Student: The target is a hepatic lectin-like protein from Branchiostoma, possibly a single domain of it: MTIIFAECTPFQGKCYSVSETPGSYDQAKQECNDRGGILAVIKDQMTQDFLLQLLSVDNKDAWIGLADEQDTGQWQWSDGTTLDSNAYTSWANDEPNGNGNCIHLWPPVGFHWDDMGCSSTTYHICQFTF

The starting binder is a nanobody: QVQLQESGGGLVQAGGSLRLSCAASRSVSPNSIENWYRQPPGMQRELVATILELDRPLYADSVKGRFTISRDRARNTVYLQMNSLKPEDTGVYYCNAMELPLGIRILAEYWGQGTQVTVSS

Computed backbone of the complex, before any changes:
Amino acid sequence: MTIIFAECTPFQGKCYSVSETPGSYDQAKQECNDRGGILAVIKDQMTQDFLLQLLSVDNKDAWIGLADEQDTGQWQWSDGTTLDSNAYTSWANDEPNGNGNCIHLWPPVGFHWDDMGCSSTTYHICQFTF
Amino acid sequence: QVQLQESGGGLVQAGGSLRLSCAASRSVSPNSIENWYRQPPGMQRELVATILELDRPLYADSVKGRFTISRDRARNTVYLQMNSLKPEDTGVYYCNAMELPLGIRILAEYWGQGTQVTVSS
């Protein structure tokens, strides 16, 4: 059996993969962690546009590593940093609208950020630093 | 390993154009991405343009509509055509490539030495 790393795409010193199967936010987070990565972190426009290109191949709806899992009113990235008031964002129009505590890139609105219930199922993006 | 060599920088008046070239010593792998960064004086290096598989480009908002990234696969060369240059485009421009070599769990990243672009008002 050969282990192949060709299943991720390098960008800005990291490598990204889109999942083959959908799952809940917790399942997605665990899958990335089990592979030695985290759910994708998006801190600039170039990263957002790159991930859009990855998802557009199969038009996949996907979890990213932004959530308020403990319902504190504060969004936190999977790398432990907080989404503060001057940070880059890519919210869809009228988002976040309070529908959920987990964030996905949503194809109907051009893969902009939308809040969704964390038990919903969709694909996900992992990022890796080797 | 891959060596990257930039050329084409220089001094130009605002509104002018320059074409940067980045020649690679070999082609990078199919899952690789090739990039142009710039470092303005006294600032951090920033990503300017990316060329993906199938020659799909991405641009920083600050350069959209003015810069064009392209690739000549036969010559292992990536270009950055910079039109309508502004003083704020001044900086050292670096080309960069990343690949995941077969059978190795290491992300290889390559940088050129940089080429100076100076845009006078």

Where do they meet?

Tutor: All the structures and outcomes here are model predictions, not experimental findings. Numbering runs sequentially along each chain, without an antibody scheme.

The site joins the target's P10 to K14 stretch with a helix carrying Q45, M46, D49, F50 and Q53. Binder I33, L47, T50 and M98 gather around target F11, while the CDR2 loop lies along the helix. Framework K64 forms a salt bridge with target D49, and CDR3 reaches target F5 and F130.

Student: What does M98L, in the binder's CDR3, do?

Tutor: It gives a far poorer predicted binder. M98 rests against target P10, F11 and Q12, but with leucine the model cannot place the nanobody reliably. A branched side chain may fit these surroundings less easily than flexible methionine, though there are no trustworthy new contacts to confirm that.

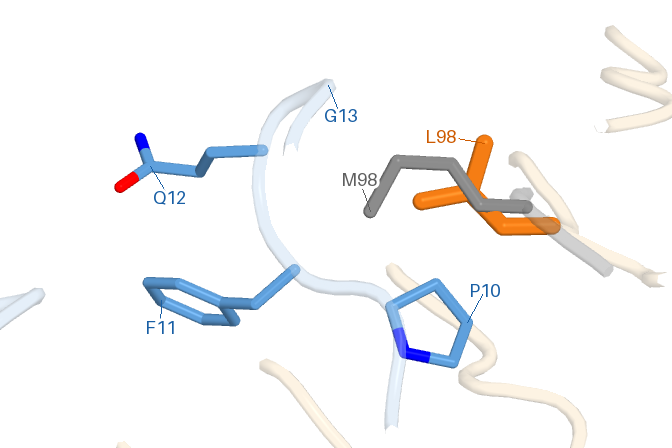
Binder change M98L, with the old side chain gray, the new one orange, and target P10, F11, Q12 and G13 blue. These views use one predicted model apiece and draw its polar contacts as dashes; the text counts only contacts that most of the models share.

Student: And M98L together with L100F?

Tutor: The predicted effect is strongly negative. Binder L100, also in CDR3, normally meets target F5 and F130. Both changes keep hydrophobic character while altering shape, and no dependable complex emerges.

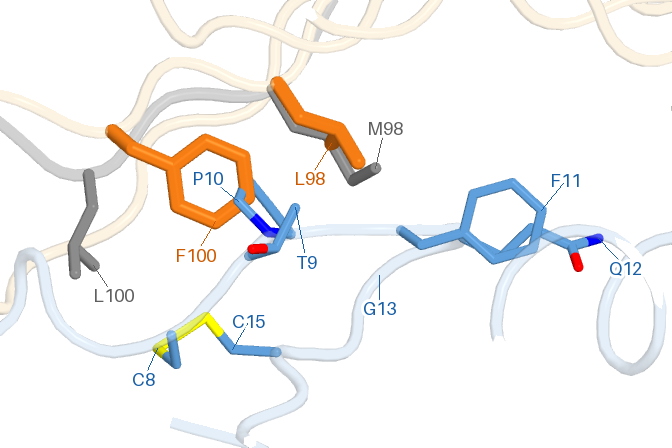
M98L and L100F overlaid on the earlier pose, near target C8, P10, F11 and C15.

Student: What about L100F alone?

Tutor: By the model, that design is much less likely to bind. An aromatic ring might seem a natural partner for target F5 and F130, yet the docking becomes uncertain. Perhaps the starting interface cannot accommodate the extra bulk.

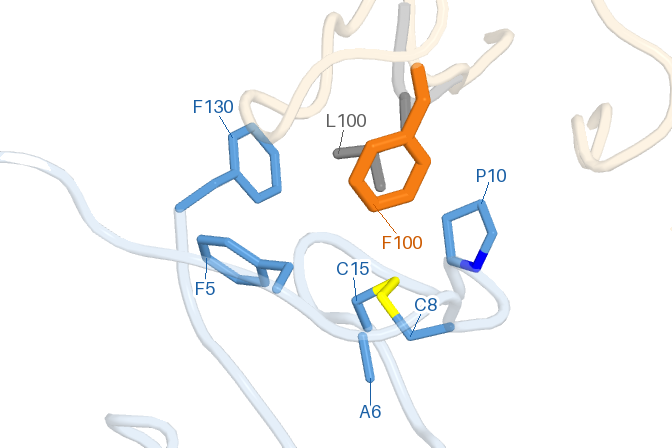
L100F beside target F5, C8, P10 and F130.

Student: How does E109Y fare?

Tutor: The modelled interface deteriorates sharply. Binder E109, in CDR3, has no lasting contact with the target, and tyrosine leaves the complex unresolved. The contacts don't explain this result.

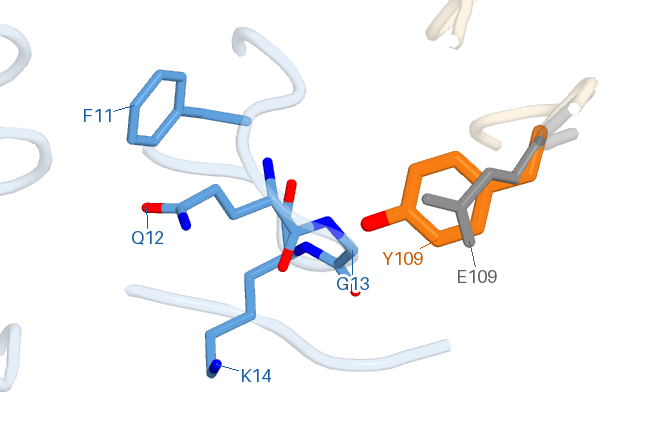
E109Y overlaid on the earlier pose, near target F11, Q12, G13 and K14.

Student: Suppose L52V, R56Y and I104E come together.

Tutor: That is a much poorer predicted binder. In CDR2, L52 leans on target F50 and Q53, and R56 hydrogen-bonds to that same glutamine; I104, in CDR3, has no regular partner. Valine shortens the reach, tyrosine alters the hydrogen-bonding geometry and glutamate adds a charge. Without a credible new arrangement, their effects can't be separated.

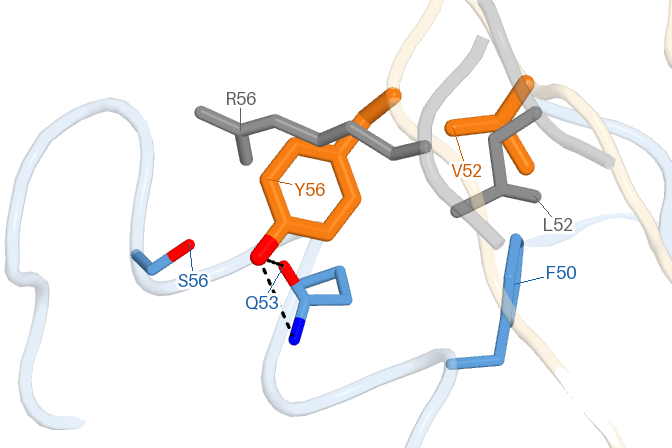
R56Y and L52V beside target F50, Q53 and S56.

Student: What happens with Y59L, M98E and L107D?

Tutor: Binding becomes far less likely, by the model, and the nanobody's position is unclear. Y59, in CDR2, has a backbone hydrogen bond to target Q45, which another side chain could in principle preserve. In CDR3, M98 and L107 together cover target P10 through K14. Burying carboxylates there is plausibly costly, even near a lysine, but no change is isolated.

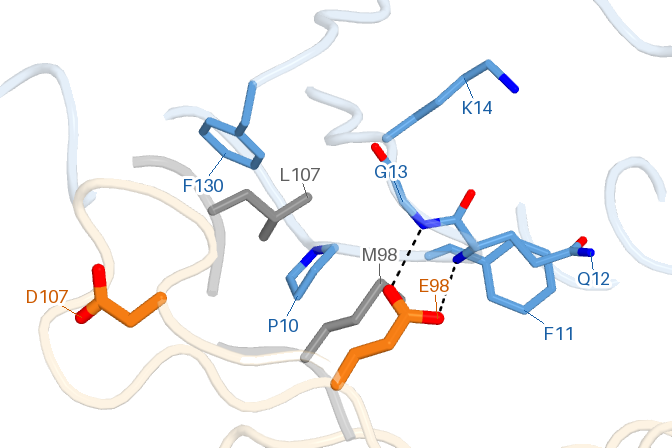
M98E and L107D beside target P10, F11, Q12, G13 and K14.

Student: And I33Y, Y59W and E109K?

Tutor: Their predicted effect is heavily negative. I33, in CDR1, sits against target F11 and F50, where tyrosine may be too large. The design also enlarges binder residue 59 and reverses the charge at 109, and it has no settled orientation, so crowding is only one possibility.

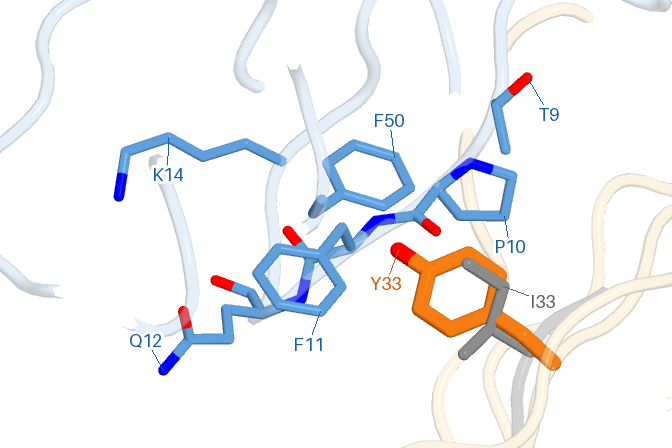
I33Y overlaid on the earlier pose, near target P10, F11 and F50.

Student: What does M98R give?

Tutor: A modelled interface that deteriorates badly, with no reliable placement. Arginine is long and flexible like methionine, but brings a charge to target P10 and F11. Together with the design containing M98E, this suggests that the spot prefers a nonpolar side chain.

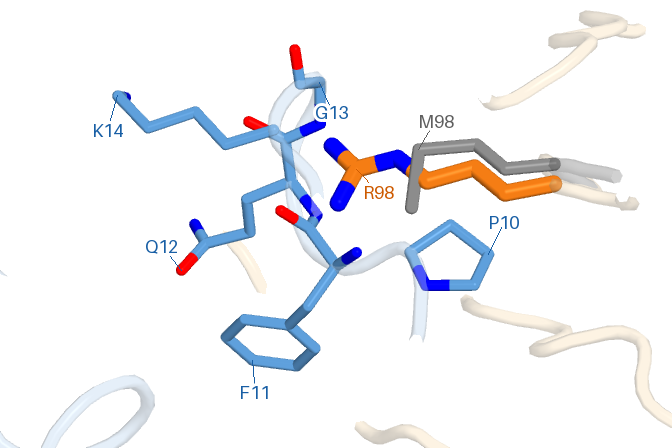
M98R overlaid on the earlier pose, near target P10, F11 and Q12.

Student: How about I33T?

Tutor: This is a better predicted binder, and it becomes the working design. Threonine gives up isoleucine's contacts with target F11 and F50, settling against target P10 and hydrogen-bonding to its backbone. It is branched like isoleucine but smaller, with a hydroxyl that probably suits the exposed backbone of this strand.

Elsewhere, binder N31 and R105 gain hydrogen bonds to the backbones of target C8 and R35, respectively, while binder Y59 and D61 lose their backbone bonds to target Q45. One small change seems to shift how the whole nanobody sits.

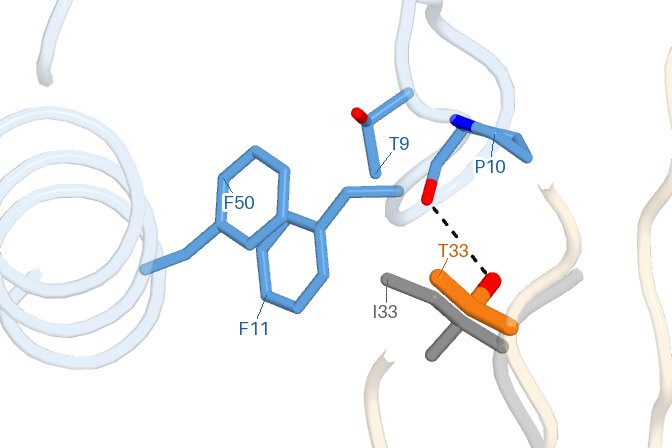
I33T beside target T9, P10, F11 and F50.

Student: On that working design, what do R56V, M98L and L100F do?

Tutor: The modelled interface improves, and all three are carried forward. Binder V56 still touches target Q53, without arginine's hydrogen bond. L98 keeps target P10, F11 and Q12 and adds G13. Where L100 meets just target F130, F100 also reaches C8, P10 and C15, a largely nonpolar patch suited to a broad ring.

Binder Y59 and D61 recover their bonds to target Q45. Meanwhile binder R105 lets go of target R35 and F130, and binder L107 leaves target G13.

The same M98L and L100F pair is strongly unfavorable in the starting design. T33 may make room for it, but R56V is new too, so the cause is open. What a change does depends on the sequence around it.

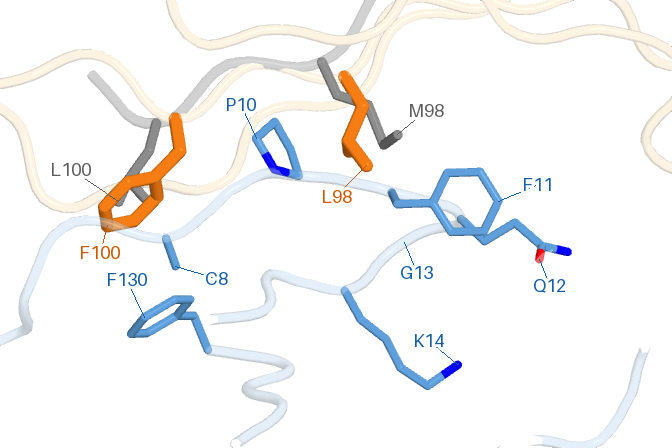
M98L and L100F beside target C8, P10, F11, G13 and F130.

Student: What comes of L58Y with R105L?

Tutor: A far poorer predicted binder than the working design. L58, in CDR2, lies against target D49, F50 and Q53, and R105, in CDR3, touches target F5. Tyrosine could crowd the helix, or leucine could lack arginine's reach and charge. The new complex is too uncertain to tell.

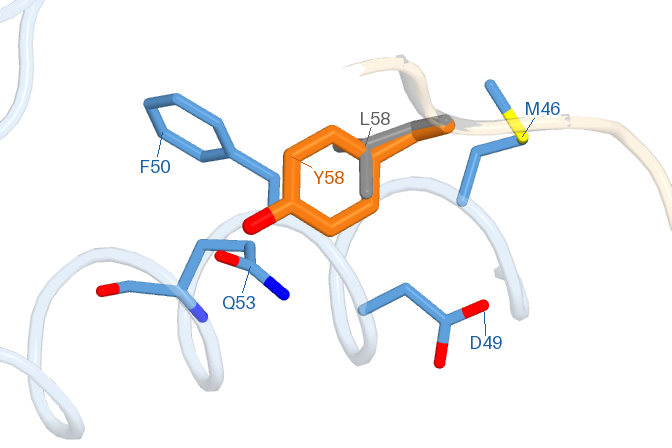
L58Y overlaid on the earlier pose, near target M46, D49, F50 and Q53.

Student: And E109K by itself?

Tutor: The predicted effect is large and negative. Binder E109 only grazes target G13, yet with lysine the model finds no convincing fit. A positive charge might be unwelcome near target K14, or the glutamate might support the shape of CDR3, which would also fit the E109Y result.

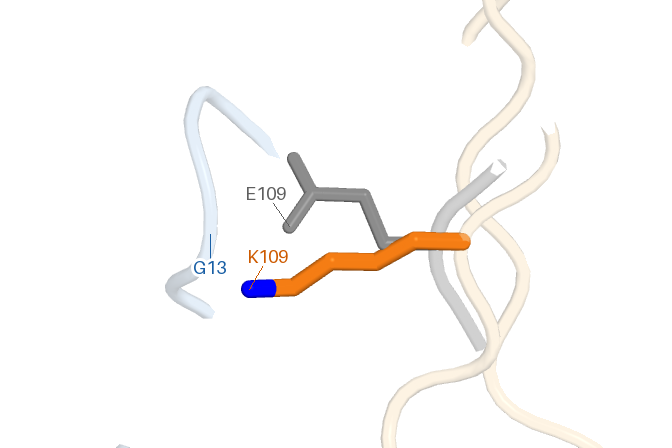
E109K beside target G13.

Student: How do L52F and L107H compare with the working design?

Tutor: By the model, they make the nanobody much less likely to bind. Binder L52 contacts target F50 and Q53, and binder L107 contacts target P10, K14 and C15. With rings replacing both leucines, no clear binding mode remains. Either may be the wrong shape, and histidine is also more polar.

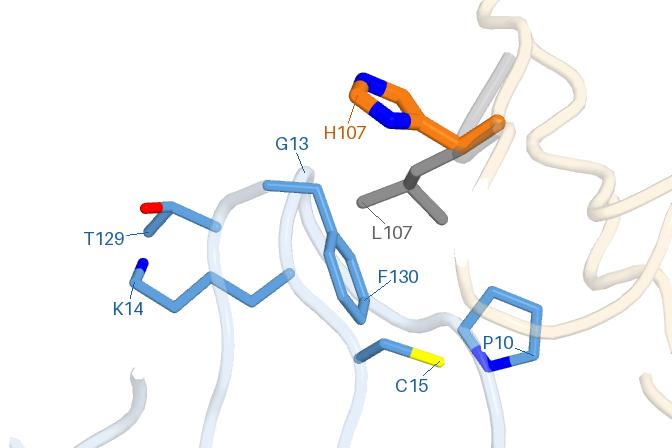
L107H overlaid on the earlier pose, near target P10, K14 and C15.

Student: What about L54N and L102P?

Tutor: The predicted effect is positive, so both join the working design. Binder position 54, in CDR2, has no stable target contact before or after. In CDR3, L102 brushes target E7, whereas P102 brushes target I4. Binder L58 also loses touch with target Q53.

These contacts don't account for the gain. Proline may stiffen the loop, and asparagine may suit an exposed position, but neither is tested alone.

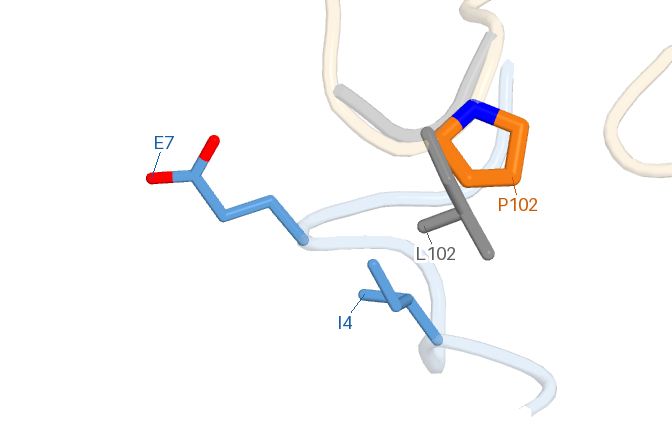
L102P beside target I4 and E7.

Student: What do L58I and Y59H do?

Tutor: The design is about equally likely to bind, by the model, and the working design stays as it is. I58 adds target M46 and Q53 to leucine's contacts with D49 and F50. H59 keeps the bond to target Q45, as expected of a backbone interaction. Binder L107 regains target G13, but binder D61 comes close to target D49, and repulsion between those negative charges may offset the added packing.

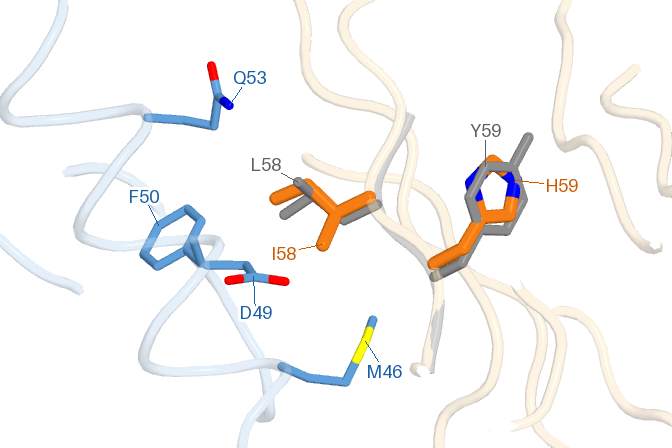
L58I and Y59H beside target M46, D49, F50 and Q53.

Student: And N31D with L107V?

Tutor: The modelled interface deteriorates greatly. N31, in CDR1, touches target A6 and hydrogen-bonds to the backbone of target C8, while binder L107 rests on target P10 and K14. Aspartate lacks asparagine's side-chain hydrogen-bond donor, and valine is shorter than leucine. Either might explain why the docking is no longer well defined.

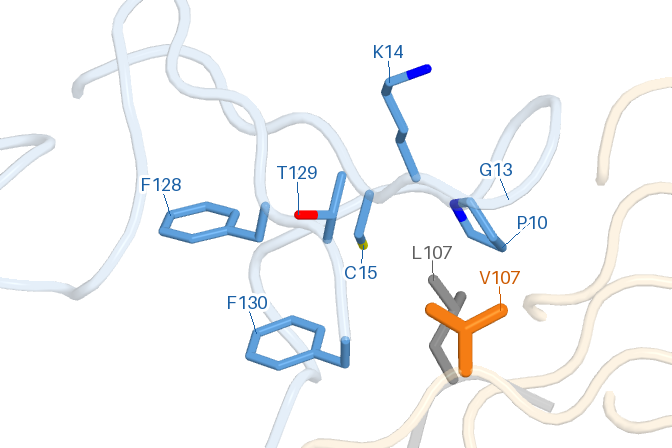
L107V beside target P10, G13, K14 and C15.

Student: Which design comes out best overall?

Tutor: The one carrying I33T, L54N, R56V, M98L, L100F and L102P: QVQLQESGGGLVQAGGSLRLSCAASRSVSPNSTENWYRQPPGMQRELVATILENDVPLYADSVKGRFTISRDRARNTVYLQMNSLKPEDTGVYYCNALEFPPGIRILAEYWGQGTQVTVSS

It is a far better predicted binder than the start, with a confidently modelled interface.

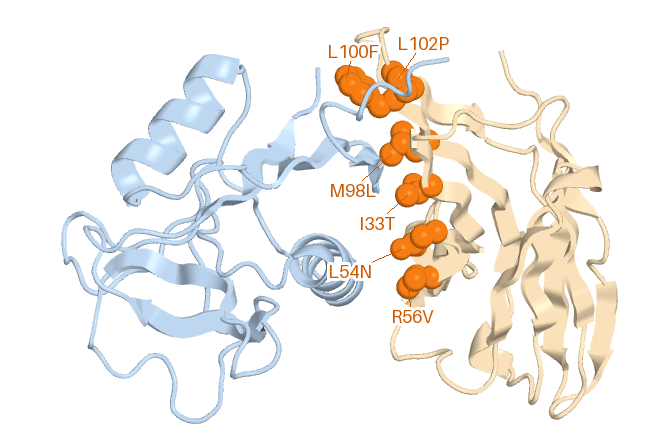
The whole final complex, with the target pale blue, the binder pale orange and side chains that differ from the start as orange spheres.

Student: So what does this target want from a binder?

Tutor: The predictions favor small, neutral polar side chains in CDR1, with N31 and T33 bonding to the target backbone at C8 and P10. Around target P10 and F11 they favor mostly nonpolar cover from binder L47, T50, L98 and L107, with F100 extending to target C15 and F130. L98 and F100 are favored only in the company of T33 and V56.

Along the helix, they favor modest aliphatic residues at binder 52, 56 and 58, facing target F50 and Q53. Binder 59 and 61 hold target Q45 through backbone bonds, and salt bridges join binder K64 to target D49 and binder R105 to target E7.

They argue against a charge at binder 98 and against swapping E109 for tyrosine or lysine, despite its minimal contact. Less certainly, because those changes come in groups, they also disfavor bulky rings at binder 33, 52, 56 and 58, an acid at 31, and shorter or polar side chains at 107.